The target is protein-arginine-phosphatase from Geobacillus stearothermophilus, an enzyme that removes phosphate from phosphorylated arginine. The site addressed here is a group of loops bordered by helices, and the binder is a 71-residue minibinder with three helices. All structures and binding outcomes below come from computation, not measurement.

Target sequence: MPYRILFVCTGNTCRSPMAAALLENKQLPGVEVKSAGVFAAEGSEASVHAKMVLKEKGIEAAHRSSQLKKEHIDWATHVLAMTSGHKDMIVERFPEAKDKTFTLKQFVSGTDGDIADPFGGPIEVYRAARDELETLIDRLAEKLQTEQ

Starting binder: DRELRELDELMERVREAYRRGDDPEEIIRDFRRAMERAERVLKGRPKAYFRFLERHGELIREVYELNNRLQ

Predicted structure:
């Protein structure tokens, strides 16, 4: 079963690009990945700290930020928000996405929870966010592989 | 809405500090605290959250740019 996974945060420069890069790096057959932001500029790079902590894991992926649009919603089989606030905003703007929109933690663990925004923090805060996302993305990958 | 007014006041203080050219690290720290509070306060209120982001959108973009220059 093909999966088109859309990760969403606010600005699409920290959390959702890291989540997307971690999943893309697994090179899972039948899985395509994108990310966007509920309030993002177009064409910005991921933050320097986000790129640095991904590089520590051997991941170098080009990223340009995107504002969440209907085209992203139509493309996605699953919309995975970093926070419940993001989830609520996505569903408010795109009610048709309600049944395919979850927080990442909800989708992989069955309970809601938020991924803290590392923005403005030192690299250690970004590293902690990367580690939390990596754990969740590992679980997501297992879930996608068992569900075909 | 008292919580929304308090959030707007926090963002206005960040805006004033930015316009004065205050210490960039302090601006970013205060911005981060304001945005973290906004996420907590506006949880479950997506229309208010969109309005908050739109109202402060220029400052948000400017502080994001400022933070990238410091990294």

At the start, the binder's second and third helices gather around target Phe119. The third also lies against target Phe39 and Met89. Each trial alters the template, meaning the best design so far.

What do R37L in the second helix and K43R in the following loop do together? Predicted affinity is about the same, so the template stays. Binder position 37 has no steady target contact with either side chain. The pose shifts, and binder Arg43 forms a salt bridge with target Asp88, whereas the lysine pairs with Asp114. One charge pair may simply stand in for the other.

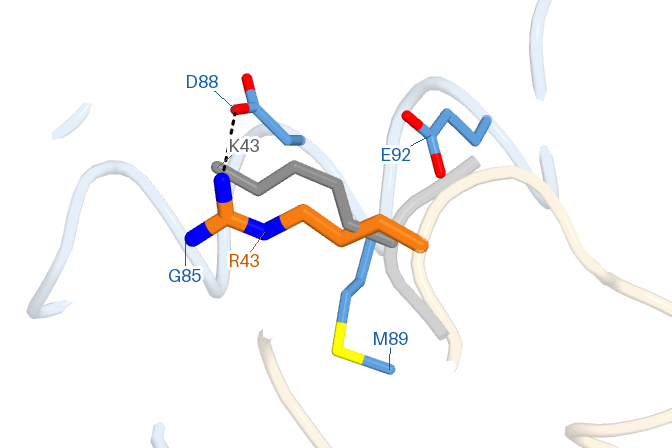
K43R near target Asp88 and Glu92, with the old binder laid onto the new pose, the old side chain gray, the new one orange and target residues blue. Only one of the repeated predictions is pictured each time, with dashes for its possible hydrogen bonds; a bond that most other predictions lack is treated as absent in the text.

How does K43Q fare with P46L, at the start of the third helix? The pair brings a large predicted loss and is dropped. Neutral glutamine gives up the salt bridge to target Asp114. Binder Pro46 rests against target Asp88, Met89 and Glu92, but leucine only grazes Asp88 in a shifted pose. Either substitution could be responsible.

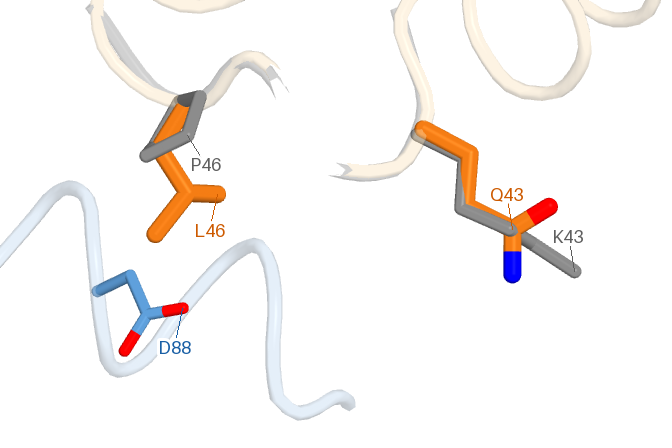
P46L and K43Q beside target Asp88, with the old binder laid onto the new pose.

What about P46Q and Y64L, toward opposite ends of the third helix? This design is predicted to bind far more weakly and is set aside. It replaces both the proline lying near target Met89 and the aromatic ring touching target Phe119. No reliable pose emerges, so the new side chains' contacts are unknown.

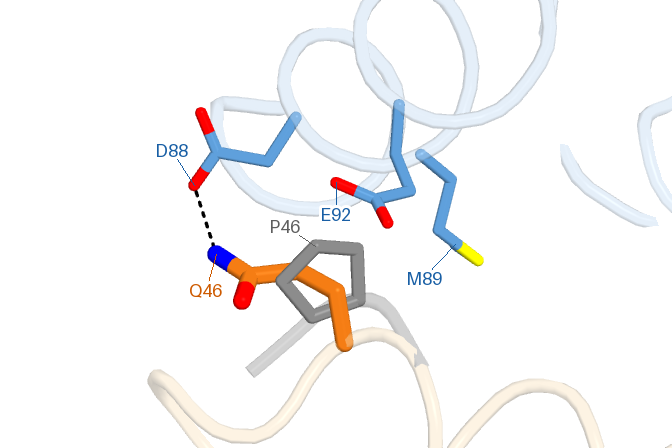
P46Q with target Asp88, Met89 and Glu92.

What follows from R32V in the second helix, with K47Y and N68V in the third? Predicted affinity is much lower, and none is kept. Binder Val32 still touches target Phe119 but lacks arginine's hydrogen bond to its backbone, and Tyr47 loses lysine's salt bridge to target Glu92. The pose shifts, and new packing of binder Val68 on target Thr13 and Glu45 apparently cannot offset the lost polar contacts.

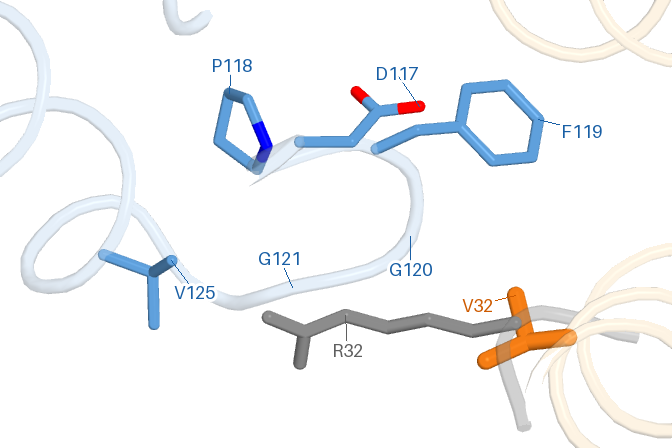
R32V beside the target loop containing Asp117, Phe119 and Gly120.

Does I28V, in the second helix, make a difference? It is predicted to be tolerated, without displacing the template. Valine is one carbon smaller than isoleucine yet still meets target Gly120, suggesting that the extra carbon adds little.

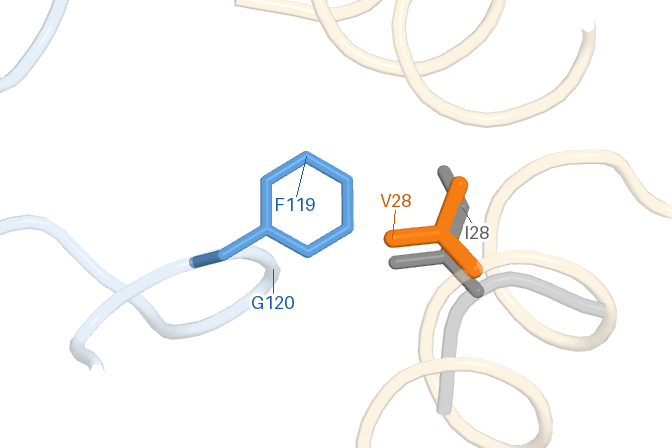
I28V next to target Phe119 and Gly120.

How do R15K in the first helix and L53F and Y64R in the third combine? They are predicted to be damaging and are discarded. Binder position 15 has no lasting target contact either way. Binder Phe53 adds target Thr10 and Met89 to leucine's contact with Phe39. Binder Arg64 stays on target Phe119 and hydrogen-bonds to Thr13 and the backbones of Gly11 and Phe39. However, salt bridges to target Arg15 and Asp114 disappear, which may outweigh these additions.

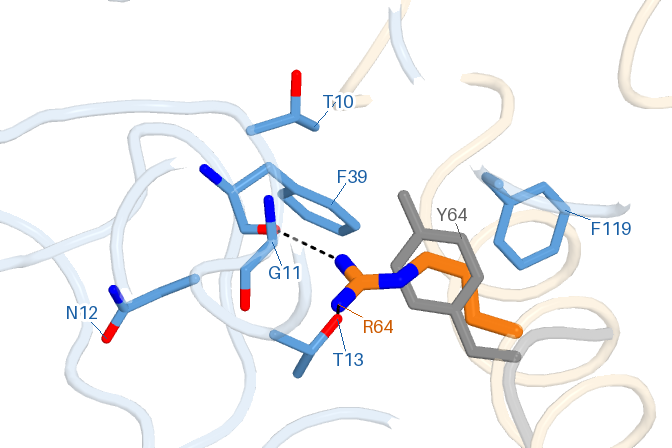
Y64R among target Gly11, Thr13, Phe39 and Phe119.

What does R32K do alone? Predicted binding hardly changes, and the template stands. Lysine, also long and positive, reproduces arginine's hydrogen bond to the target Phe119 backbone and its packing against Phe119 and Gly120.

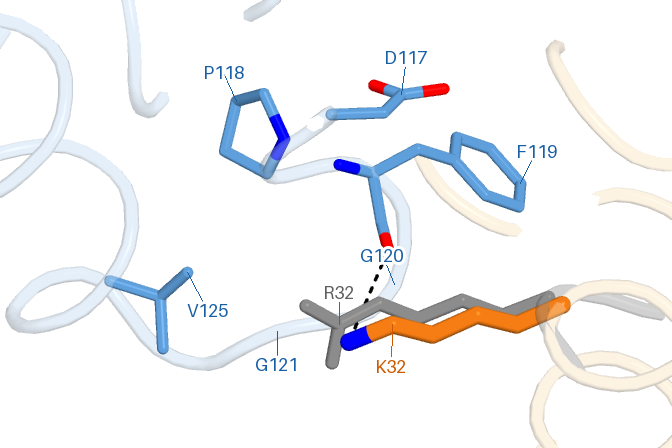
R32K alongside target Asp117, Phe119 and Gly120.

And if R32K comes with neighbouring R33E and with F50D in the third helix? The design is predicted to bind more tightly and becomes the template. Binder Phe50 lies against target Met89 and Arg93, whereas Asp50 answers the charge of Arg93 with a salt bridge. Binder Lys32 hydrogen-bonds to the backbones of target Asp117 and Phe119, while position 33 has no steady contact before or after. The pose shifts, bringing binder Met35 onto target Thr10 and Phe39 and moving binder Ile28 from Gly120 to Phe119. This new seating may explain the gain, but no single substitution can be credited.

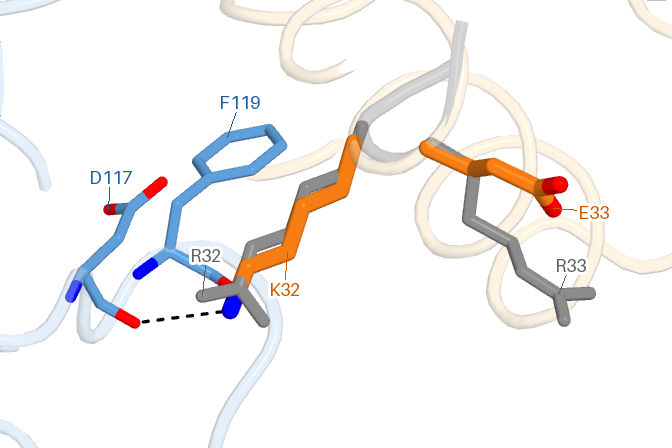
R32K and R33E with target Asp117 and Phe119, the old binder laid onto the new pose.

What comes of E25Y and I28V in the second helix, plus K43R? Predicted affinity stays level, so none is carried forward. Binder position 25 remains without a steady partner, Val28 keeps isoleucine's contact with target Phe119, and Arg43 preserves the salt bridge that Lys43 now makes with target Asp88. Both contacting positions retain their chemical character.

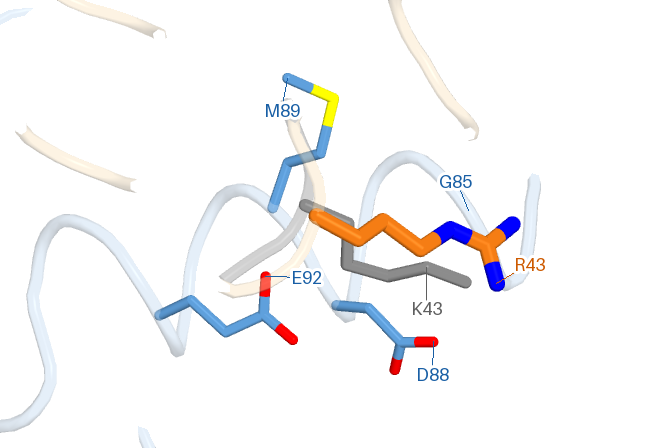
K43R near target Asp88, Met89 and Glu92.

How does the binder respond to A38G in the second helix and R51E in the third? There is a slight predicted gain, and both enter the template. Binder Ala38 touches target Phe39, which glycine scarcely reaches, and position 51 has no steady contact in either form. Elsewhere, binder Pro46 meets target Arg93, but the contacts do not clearly explain the improvement.

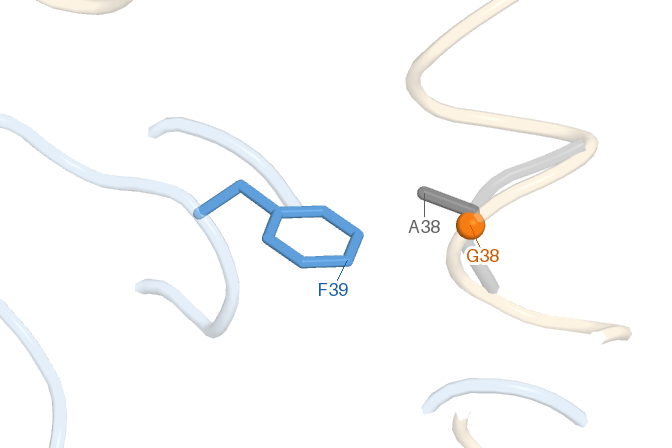
A38G beside target Phe39.

Does N67Q, late in the third helix, change anything? It is predicted to be neutral and is not adopted. The longer amide keeps asparagine's packing on target Phe119 and adds a hydrogen bond to target Tyr126. Such a bond may bring little because polar groups give up bonds to water to form it.

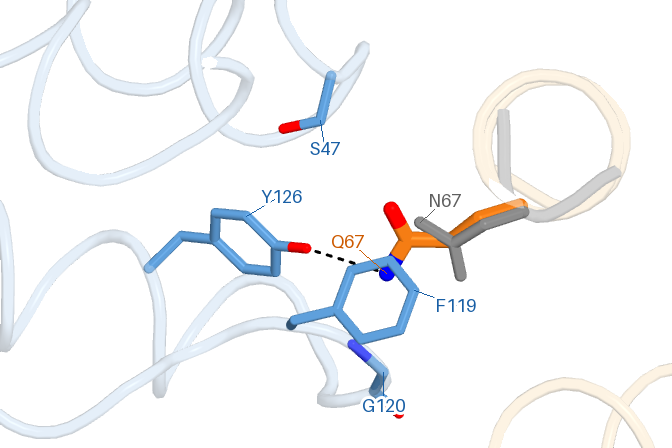
N67Q with target Phe119 and Tyr126.

What is the effect of L53N, in the third helix? The design is predicted to bind slightly more weakly, so leucine stays. Binder Leu53 packs against target Phe39 and Gln67. Asparagine keeps the former, loses the latter and hydrogen-bonds to the backbone of target Val38. A polar amide probably suits this spot beside an aromatic ring less well.

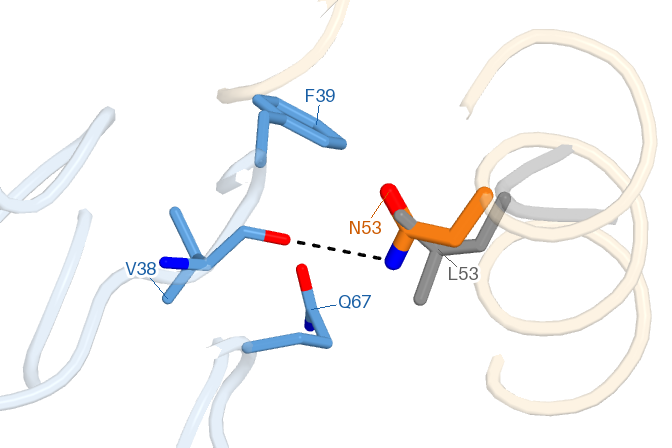
L53N among target Val38, Phe39 and Gln67.

What happens with I28D, K43Y and, at the binder's last residue, Q71L? The combination is predicted to be severely damaging and is rejected. Binder Asp28 puts a charge against target Phe119, where isoleucine offers a nonpolar surface. Binder Tyr43 touches target Asp88 but cannot form a salt bridge. Binder Leu71 still meets target His49 but loses glutamine's hydrogen bonds to Tyr126 and the backbones of Val48 and His49. All three are plausible contributors.

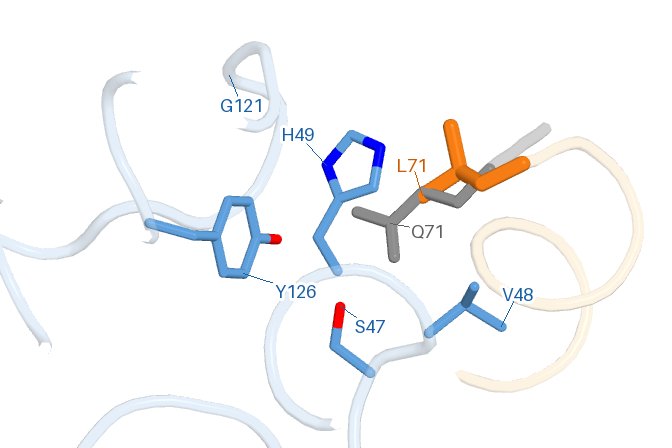
Q71L near target Val48, His49 and Tyr126.

How does I60L, midway along the third helix, turn out? Predicted affinity is slightly higher, making this the template. Isoleucine contacts target Phe39 and Ala40, while leucine contacts only Phe39. Leucine generally sits more comfortably in a helix, which may help, although the contacts themselves offer no explanation.

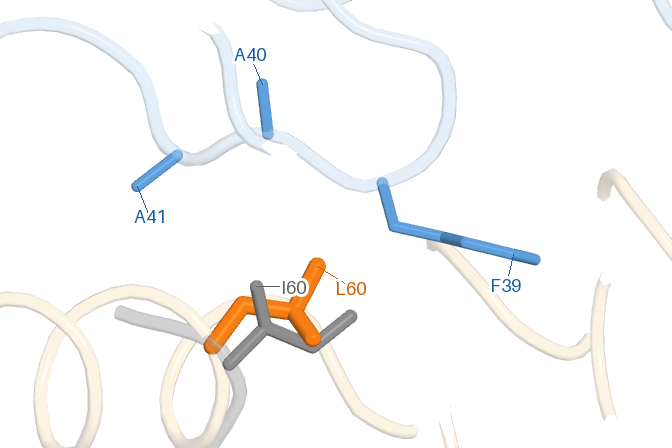
I60L beside target Phe39, Ala40 and Ala41.

What if L60F is paired with the adjacent R61A? The pair is predicted to be tolerated, with no gain, and the template is retained. The larger binder Phe60 reaches target Ala40 as well as Phe39, while shortening binder Arg61 nearly removes its contact with target Ala41. The effects may cancel, or both may be small.

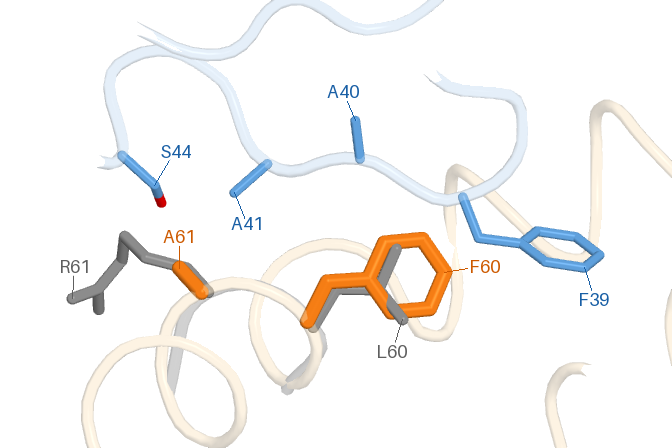
L60F and R61A with target Phe39, Ala40, Ala41 and Ser44.

How does I28V alone behave in this template? Predicted binding is again essentially unchanged, and isoleucine remains. Both side chains rest on target Phe119, so either branched nonpolar residue appears adequate.

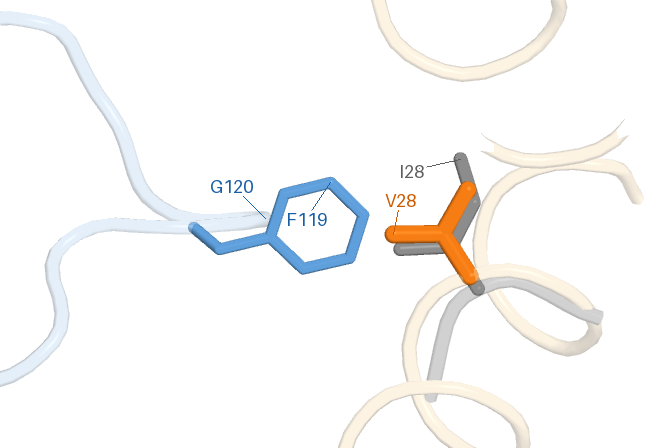
I28V shown with target Phe119 and Gly120.

What does Y64W do in the third helix? It gives a slight predicted loss and is not kept. Like tyrosine, tryptophan packs against target Gly11 and Phe119 and hydrogen-bonds to the Phe39 backbone, and it also reaches Thr10. Although contacts form elsewhere too, binder Lys32 loses its hold on target Asp117, and binder Glu39 its hydrogen bond to Thr10. The bulkier ring may fit only at its neighbours' expense.

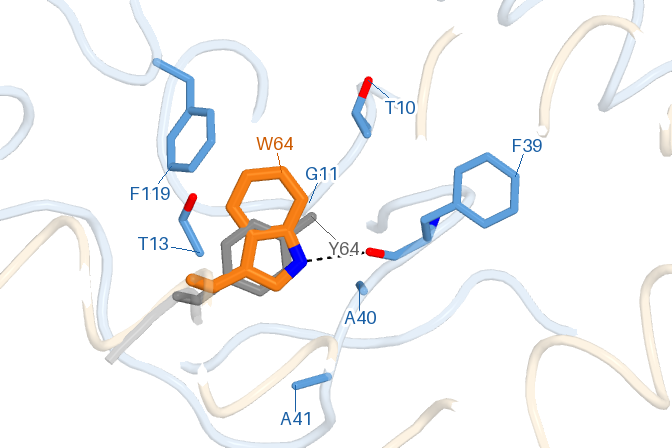
Y64W among target Thr10, Gly11, Phe39 and Phe119.

The best design overall is the template from the I60L trial. It carries R32K, R33E, A38G, F50D, R51E and I60L, has a confidently modelled interface, and is predicted to bind far more tightly than the starting binder.

Final binder: DRELRELDELMERVREAYRRGDDPEEIIRDFKEAMERGERVLKGRPKAYDEFLERHGELLREVYELNNRLQ

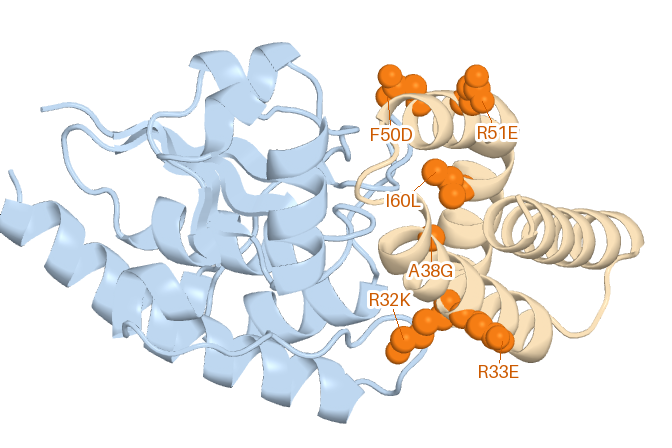
The whole final complex, with the target pale blue, the binder pale orange and side chains that differ from the start as orange spheres.

For this target, the predictions favor a binder that covers two aromatic loop residues with largely nonpolar surface. Binder Ile28, Phe31, Tyr64 and Asn67 surround target Phe119, while binder Met35, Leu42, Tyr49, Phe52, Leu53 and Leu60 gather on target Phe39. Position 28 accepts isoleucine or valine. Leucine is slightly preferred to asparagine at 53 and to isoleucine at 60, and tyrosine to tryptophan at 64.

Around that core, the favored designs use well-placed polar side chains. They have a long positive residue at 32 for the target backbone near Phe119, lysine or arginine at 43 for target Asp88, aspartate at 50 for target Arg93, and glutamine at 71 for target Val48, His49 and Tyr126. Much of this evidence comes from combined substitutions, so individual contributions are uncertain. With that caution, the predictions argue against removing the positive charge at 32 or 43, replacing binder Pro46, placing a charge at 28, or making 71 nonpolar. Extra bulk or an added hydrogen bond is not enough by itself to raise predicted affinity.